Biochemist: The site is largely hydrophobic side chains and exposed strand backbone, so a binder must cover greasy surface while satisfying polar main-chain groups. The target is an AsnC/Lrp ligand binding domain-containing transcription regulator from Chloroflexota, and the binder is an antibody Fv.

Target: MPAKAFVLIETEVGRTKDVVATLQGKKVKEIKSVDLVTGPYDVIAVVEHDDFNAVGALVTEKIHPIPGIKRTVTCLSIRVS

Starting Fv: VH: QVQLVQSGAEVKKPGSSVKVSCKASGGSLSDSLISWVRQAPGQGLEWMGWIIPRVGSTNYAQKFQGRVIITADESSNTAYMELNSLKSEDTAVYYCAKYALFRYGNFFLLILEDGVIWGQGTMVTVSS VL: DIVLTQTPLSLPVSLGDQASISCRSSQSLLESNGYSFLHWYLQKPGQSPKLLIYKVSDRASGVPDRFSGSGSGTDFTLKISRVEAEDLGVYFCSQFDSLAGETFGAGTKLELK

Backbone model:
């Protein structure tokens, strides 16, 4: 099964809209959704990849370099059913 | 600065119950997962269960299912672990640990970059 | 259920030695979302455990760079490049699975020869 990761993104003040637009415009197939969120983070990207280790490379190569990103956190999820 | 302060040491007889408290200060339990872990003298760490106080969701280790009850009271910012039908093998230090969570839809996301905060431990001694 | 097996259970060292501790999981560390990460704790005598390494290789705040973690799948390693007196204690690997809960290895006691 493909690996699924939740990448929380903190943006610089006033840069959130630009970051979302950039993420959506890159057309990276592994990025399955990009949403605005509230709280200590501004954006969440849902990433899927066949290889667990490739998710880290994707974040480093495709997400981190985007201007306006202050920090990212790749997360383990807990489902509440 | 978040701290977890646990209730004091207890001496119990076999067949009785113990309820250990874990109070957070400097932060809220609402955005947290509270895990309970015990350590018998000279032994390793043994997970007992966790609670997500915001929604009341619990998950218990199979070994303790039916004997452990984990609760939280958001108004007092305190989590509780109750262990019933105590045996001498339950003599241990009991720890609570707080993991930061971020909520996204039906998911809670662990934020380990914020660290894991451990209480000081509560010694529970079970002897006749 | 996930079982974490640590080796060795006791690791006698001299100060300044390199130390290496292994943790093997009974199954690949994946959850239904494709992620479960291996972590490392140090517990000094009389103290609560402290997170050292999370997500296989990320150092927790304040952890010196002589500690490094590596591995993937089922096999993971913690290395200490140069053991200092403050490093003595018991090291636990752990994982957090959203459904099965937490698992800890049995511990590796790092102690002076």
């Amino acid at each position: 099964m493909p690996a699924k990761a939740f990448v929380l993104i903190e943006t610089e003040v006033g840069r959130t809209k630009d970051v979302v637009a950039t993420l959506q415009g890159k057309k990276v197939k592994e990025i399955k959704s990009v949403d605005l969120v509230t709280g200590p983070y501004d954006v969440i990207a849902v990433v899927e990849h066949d290889d667990f280790n490739a998710v880290g490379a994707l974040v480093t190569e495709k997400i981190h370099p985007i201007p306006g990103i202050k920090r990212t956190v790749t997360c383990l999820s807990i489902r509440v059913s | 600065q978040v701290q977890l302060v646990q209730s004091g040491a207890e001496v119990k007889k076999p067949g009785s119950s113990v309820k250990v408290s874990c109070k957070a200060s400097g932060g809220s339990l609402s955005d947290s997962l509270i895990s309970w872990v015990r350590q018998a003298p000279g032994q390793g760490l043994e997970w007992m269960g966790w609670i997500i106080p915001r929604v009341g969701s619990t998950n218990y280790a199979q070994k303790f299912q039916g004997r452990v009850i984990i609760t939280a009271d958001e108004s007092s910012n305190t989590a509780y672990m109750e262990l019933n039908s105590l045996k001498s093998e339950d003599t241990a230090v009991y720890y609570c640990a707080k993991y930061a969570l971020f909520r996204y839809g039906n998911f809670f996301l662990l934020i380990l970059e914020d660290g894991v905060i451990w209480g000081q431990g509560t010694m529970v001694t079970v002897s006749s | 259920d996930i079982v974490l097996t640590q080796t060795p259970l006791s690791l006698p060292v001299s100060l300044g030695d390199q130390a290496s501790i292994s943790c093997r999981s009974s199954q690949s560390l994946l959850e239904s979302n494709g992620y479960s990460f291996l972590h490392w704790y140090l517990q000094k005598p009389g103290q609560s455990p402290k997170l050292l390494i999370y997500k296989v290789s990320d150092r927790a705040s304040g952890v010196p760079d002589r500690f490094s973690g590596s591995g993937s799948g089922t096999d993971f390693t913690l290395k200490i490049s140069r053991v200092e007196a403050e490093d003595l204690g018991v090291y636990f690997c752990s994982q957090f699975d959203s459904l099965a809960g937490e698992t800890f290895g049995a511990g590796t006691k790092l102690e002076l020869k």

Structural biologist: All structures and effects here come from a prediction model, and real binding may differ. Numbering is sequential along each chain. H: and L: mark the antibody's heavy and light chains, and unprefixed residues are the target's. The parent is the best design so far.

Biochemist: What does L:E31D + L:N33D do in CDR-L1?

Structural biologist: Predicted binding is essentially unchanged, so the parent stays. Position L:31 goes from no steady contact to grazing Met1, while L:33 loses its faint contact with Lys4, Ser77 and Arg79. Both seem peripheral in this pose.

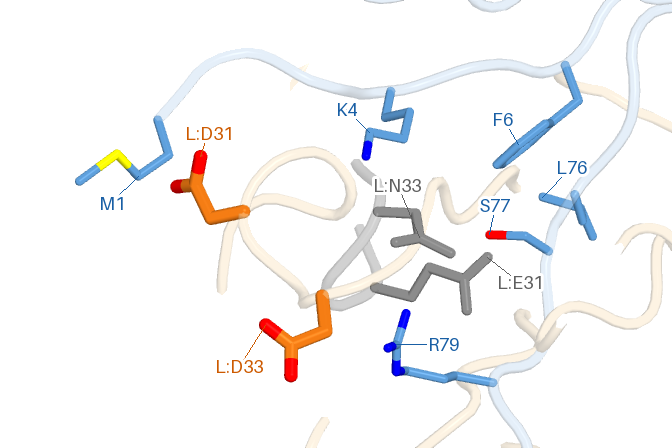
L:E31D + L:N33D near Met1, Lys4, Ser77 and Arg79, with old side chains gray, new ones orange and target residues blue. Only one of the repeated predictions is pictured each time, with dashes for its possible hydrogen bonds; only those that persist from model to model count as bonds in the text.

Biochemist: And H:L110Y + L:Y35F?

Structural biologist: The pair is predicted to impair binding. In the parent, H:Leu110 in CDR-H3 makes a backbone hydrogen bond with Leu76, and L:Tyr35 lies against Ala3, Ala5 and Phe52. The variant has no reliable pose, and either the added bulk or the missing hydroxyl could be responsible.

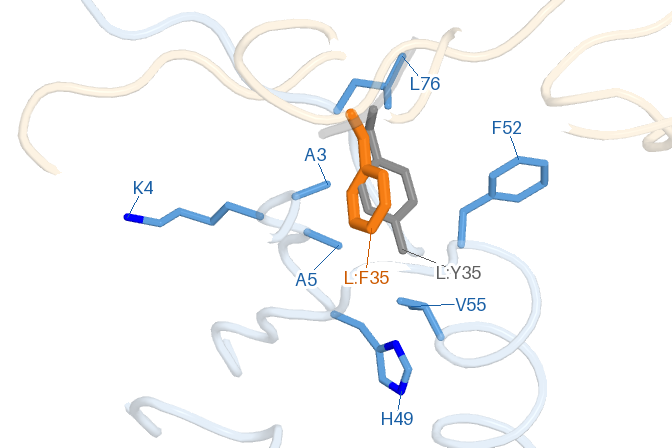
L:Y35F beside Ala3, Ala5 and Phe52.

Biochemist: What about L:Y35N alone?

Structural biologist: Predicted binding is weaker, and the model cannot place the antibody with confidence. A small polar amide probably cannot replace the ring's cover of that hydrophobic patch.

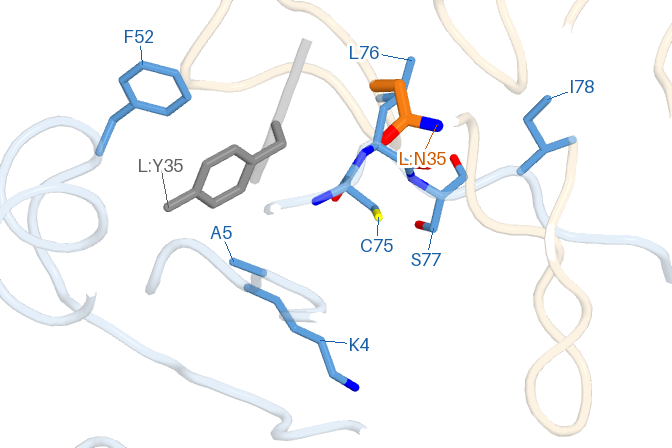
L:Y35N overlaid on the parent's pose, near Ala5, Phe52 and Leu76.

Biochemist: How does H:L101D + L:G34K fare?

Structural biologist: The predicted effect is negative. H:Leu101 only brushes Ile78, and L:Gly34 brushes Lys4 and Phe52. Burying new charges there could be costly, but the resulting pose is too uncertain to tell.

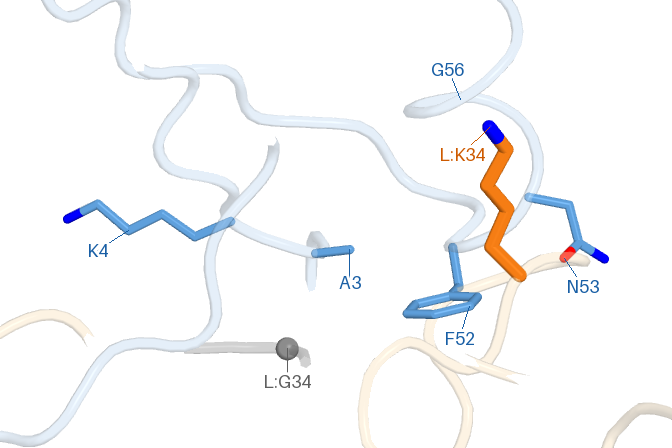
L:G34K overlaid on the parent's pose, near Lys4 and Phe52.

Biochemist: And an uncharged side chain there, L:G34L?

Structural biologist: Predicted binding is reduced, again without a trustworthy pose. Both variants replace glycine, so the loop may need its flexibility or simply lack room.

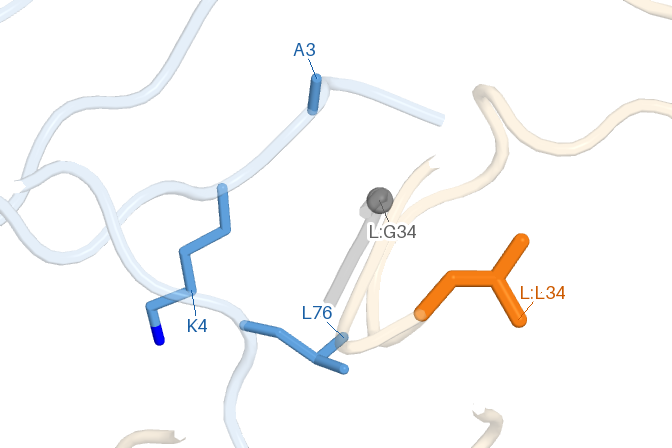
L:G34L overlaid on the parent's pose, near Ala3, Lys4 and Leu76.

Biochemist: What happens with H:F102V in CDR-H3?

Structural biologist: It is predicted to impair binding. The phenylalanine spans Leu8, Val37, Pro40 and Tyr41. Valine is presumably too short to fill that hydrophobic space, and no dependable pose emerges.

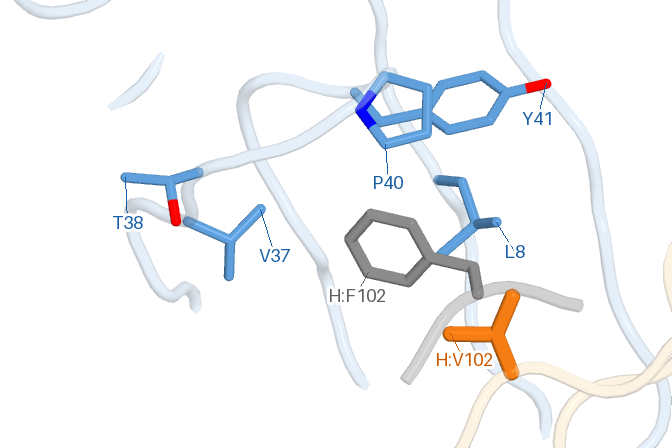
H:F102V beside Leu8, Val37, Pro40 and Tyr41.

Biochemist: What of H:L109F + L:Y35N?

Structural biologist: Predicted binding is weaker, and the pose is uncertain. H:Leu109 nestles against Phe6, Leu8, Cys75 and Ser77 on the target's strands. A ring might crowd them, but L:Y35N is unfavorable by itself, so phenylalanine cannot be judged separately.

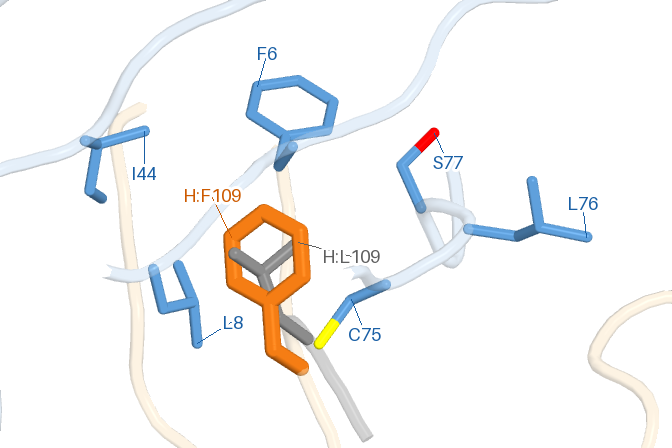
H:L109F beside Phe6, Leu8, Cys75 and Ser77.

Biochemist: And H:L109I + L:K55R?

Structural biologist: The predicted effect is negative. Besides reshaping H:109, this replaces the CDR-L2 lysine that donates a hydrogen bond to the backbone of Thr74. Both substitutions look conservative, yet the model finds no convincing arrangement.

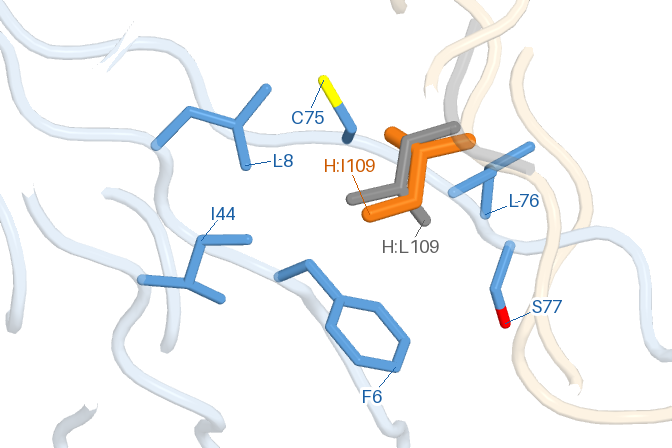
H:L109I beside Phe6, Leu8, Cys75 and Ser77.

Biochemist: What does H:R54E + H:F107L give?

Structural biologist: Predicted binding is improved, and this becomes the parent. H:Leu107 keeps the phenylalanine's contacts with Phe6, Ser77 and Arg79, so a ring seems unnecessary. Nearby, H:Ile111 gains packing against Val73. Position H:54, in CDR-H2, has no steady contact either way, and neither substitution can take sole credit.

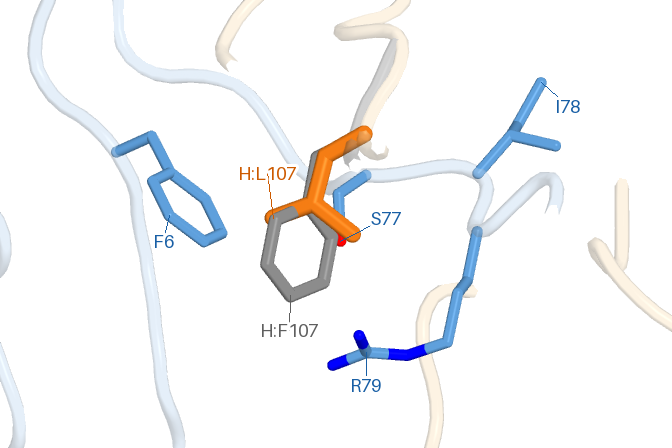
H:F107L beside Phe6, Ser77 and Arg79.

Biochemist: How does H:L109I do alone on this parent?

Structural biologist: Predicted binding is much weaker, with no reliable pose. Isoleucine is about as hydrophobic as leucine but branches closer to the backbone, so the hollow by Phe6 and Cys75 probably selects for shape.

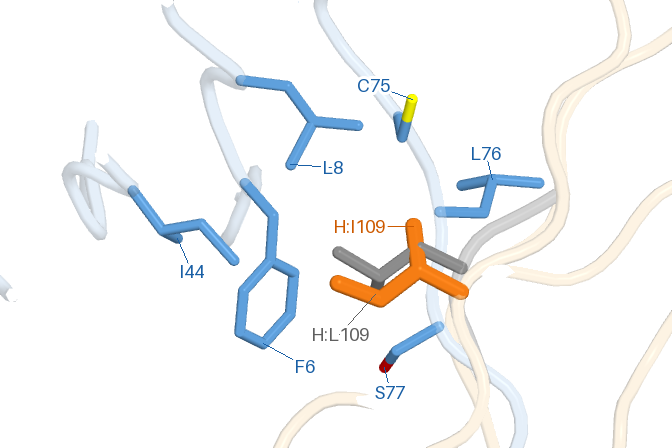
H:L109I among Phe6, Leu8, Ile44 and Cys75.

Biochemist: And H:I111W + L:K55Y?

Structural biologist: These are predicted to impair binding severely. Large rings replace both the isoleucine against Val73 and the lysine bonded to Thr74. Crowding is plausible, though the uncertain pose cannot show where.

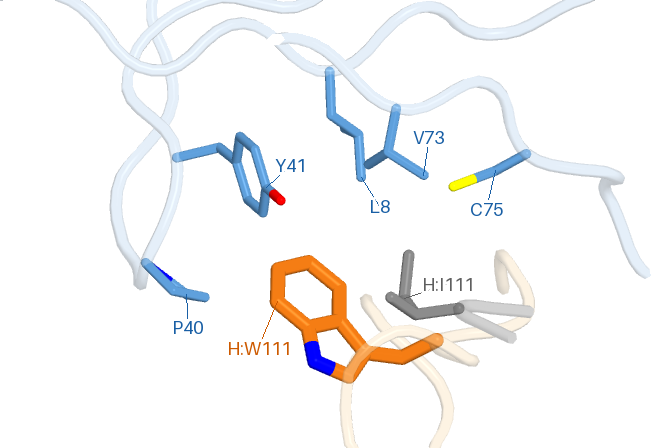
H:I111W near Leu8, Tyr41 and Val73.

Biochemist: What about H:F108W + L:L99D?

Structural biologist: Predicted binding is much stronger, making this the parent. H:Trp108 retains the backbone hydrogen bond with Ile78 and the packing against Val80, perhaps covering it more broadly. Position L:99, in CDR-L3, has no steady contact before or after. H:Leu110 now packs against Leu76, and H:Ile111 moves from Val73 to Leu8 and Tyr41, while H:Tyr104 loses Val37 and L:Phe37 loses Phe52. The gain may reflect this resettling, which either substitution could drive.

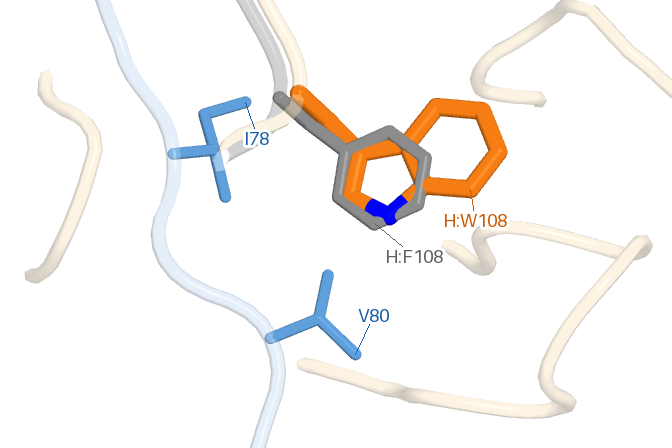
H:F108W beside Ile78 and Val80.

Biochemist: And L:D97T, also in CDR-L3?

Structural biologist: The predicted effect is positive, and it is carried forward. The aspartate has no steady contact, and threonine just grazes Leu76. H:Tyr104 regains Val37, H:Ile111 regains Val73, and H:Leu110 adds Ile78. Meanwhile H:Leu107 leaves Arg79, the salt bridge from H:Asp114 to Arg71 goes, and so does the L:Lys55 bond to Thr74. Removing a charge near hydrophobic surface may allow packing that outweighs those losses.

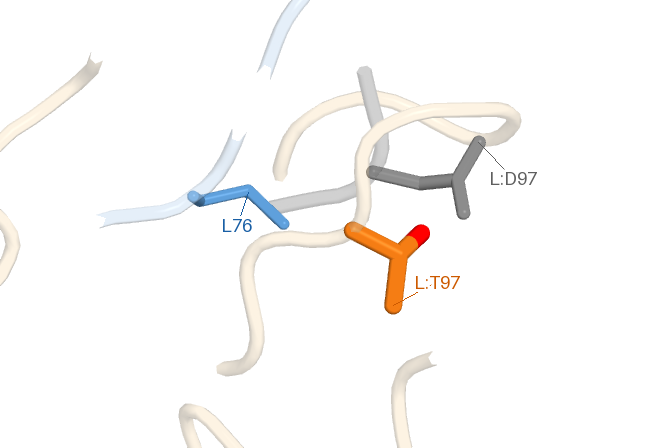
L:D97T beside Leu76.

Biochemist: What does L:L29H + L:Y35N do?

Structural biologist: Predicted binding is greatly reduced. In this parent, L:Tyr35 sits against Val55, Gly56 and Thr74 and hydrogen-bonds to Thr74. Asparagine trades all that for a bond to the Lys4 backbone. The backbone bond from L:Ser32 to Lys4 disappears, as does packing of L:Glu31 on Leu76 and H:Ile111 on Tyr41. Position L:29 has no steady contact either way, so the lost ring is the likelier cause, although histidine could disturb the loop.

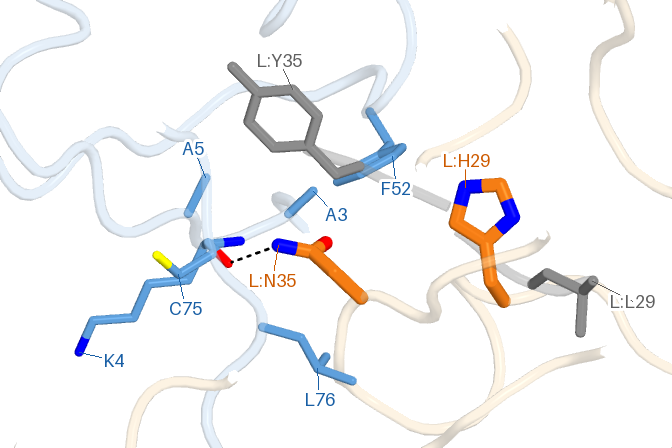
L:L29H + L:Y35N near Lys4, Phe52 and Leu76, with the parent overlaid on the new pose.

Biochemist: And H:E113I + L:K55Q?

Structural biologist: Predicted binding is far weaker. H:Glu113 rests against Val73, whereas isoleucine, though more hydrophobic, makes no steady contact. Position L:55 skims Thr74 with either side chain. L:Phe37 gains Cys75 and L:Phe96 gains Leu76, but H:Phe102 loses Tyr41, H:Ile111 loses Val73 and H:Leu112 loses Leu76. CDR-H3 appears to loosen, through either substitution or both.

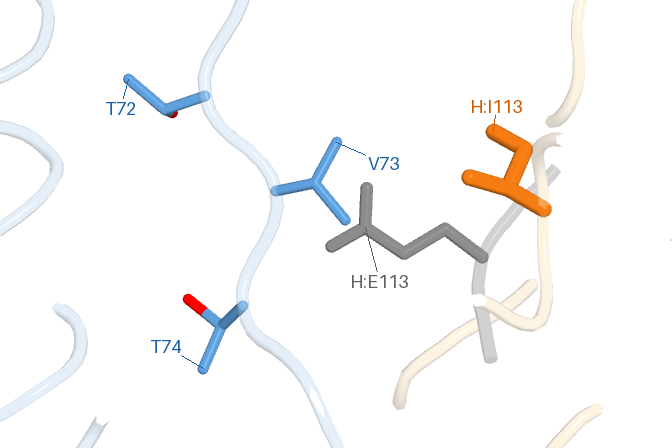
H:E113I near Thr72, Val73 and Thr74.

Biochemist: Which design is best overall?

Structural biologist: The one carrying H:R54E + H:F107L + H:F108W + L:D97T + L:L99D. Its predicted binding is much stronger than that of the starting Fv, and its interface is modelled with confidence.

Final Fv: VH: QVQLVQSGAEVKKPGSSVKVSCKASGGSLSDSLISWVRQAPGQGLEWMGWIIPEVGSTNYAQKFQGRVIITADESSNTAYMELNSLKSEDTAVYYCAKYALFRYGNLWLLILEDGVIWGQGTMVTVSS VL: DIVLTQTPLSLPVSLGDQASISCRSSQSLLESNGYSFLHWYLQKPGQSPKLLIYKVSDRASGVPDRFSGSGSGTDFTLKISRVEAEDLGVYFCSQFTSDAGETFGAGTKLELK

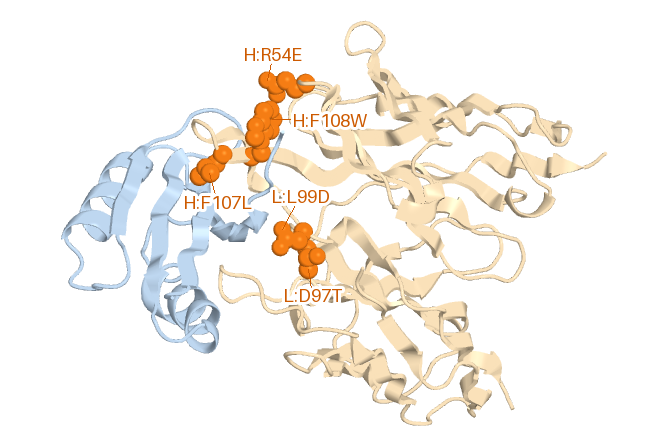
The final complex, with the target pale blue, the binder pale orange and side chains that differ from the start as orange spheres.

Biochemist: So what does this target want from a binder?

Structural biologist: The predictions favor a CDR-H3 that pairs its backbone with Leu76 and Ile78, through H:110 and H:108, while fitting hydrophobic side chains around Phe6, Leu8 and Tyr41. That means an aromatic ring at H:102 and leucine at H:109, with H:Tyr104 also bonding to Asp35. The best design has leucine at H:107, tryptophan at H:108, and H:Ile111 and H:Glu113 against Val73, though these are tested only in combinations. On the light chain, the predictions favor tyrosine at L:35, glycine at L:34 and neutral threonine over aspartate at L:97. They disfavor shrinking the rings at H:102 and L:35, beta-branching at H:109 and, at least in the starting pose, bulk at L:34. Every design replacing L:Lys55 is also predicted to bind more weakly, but always alongside another substitution.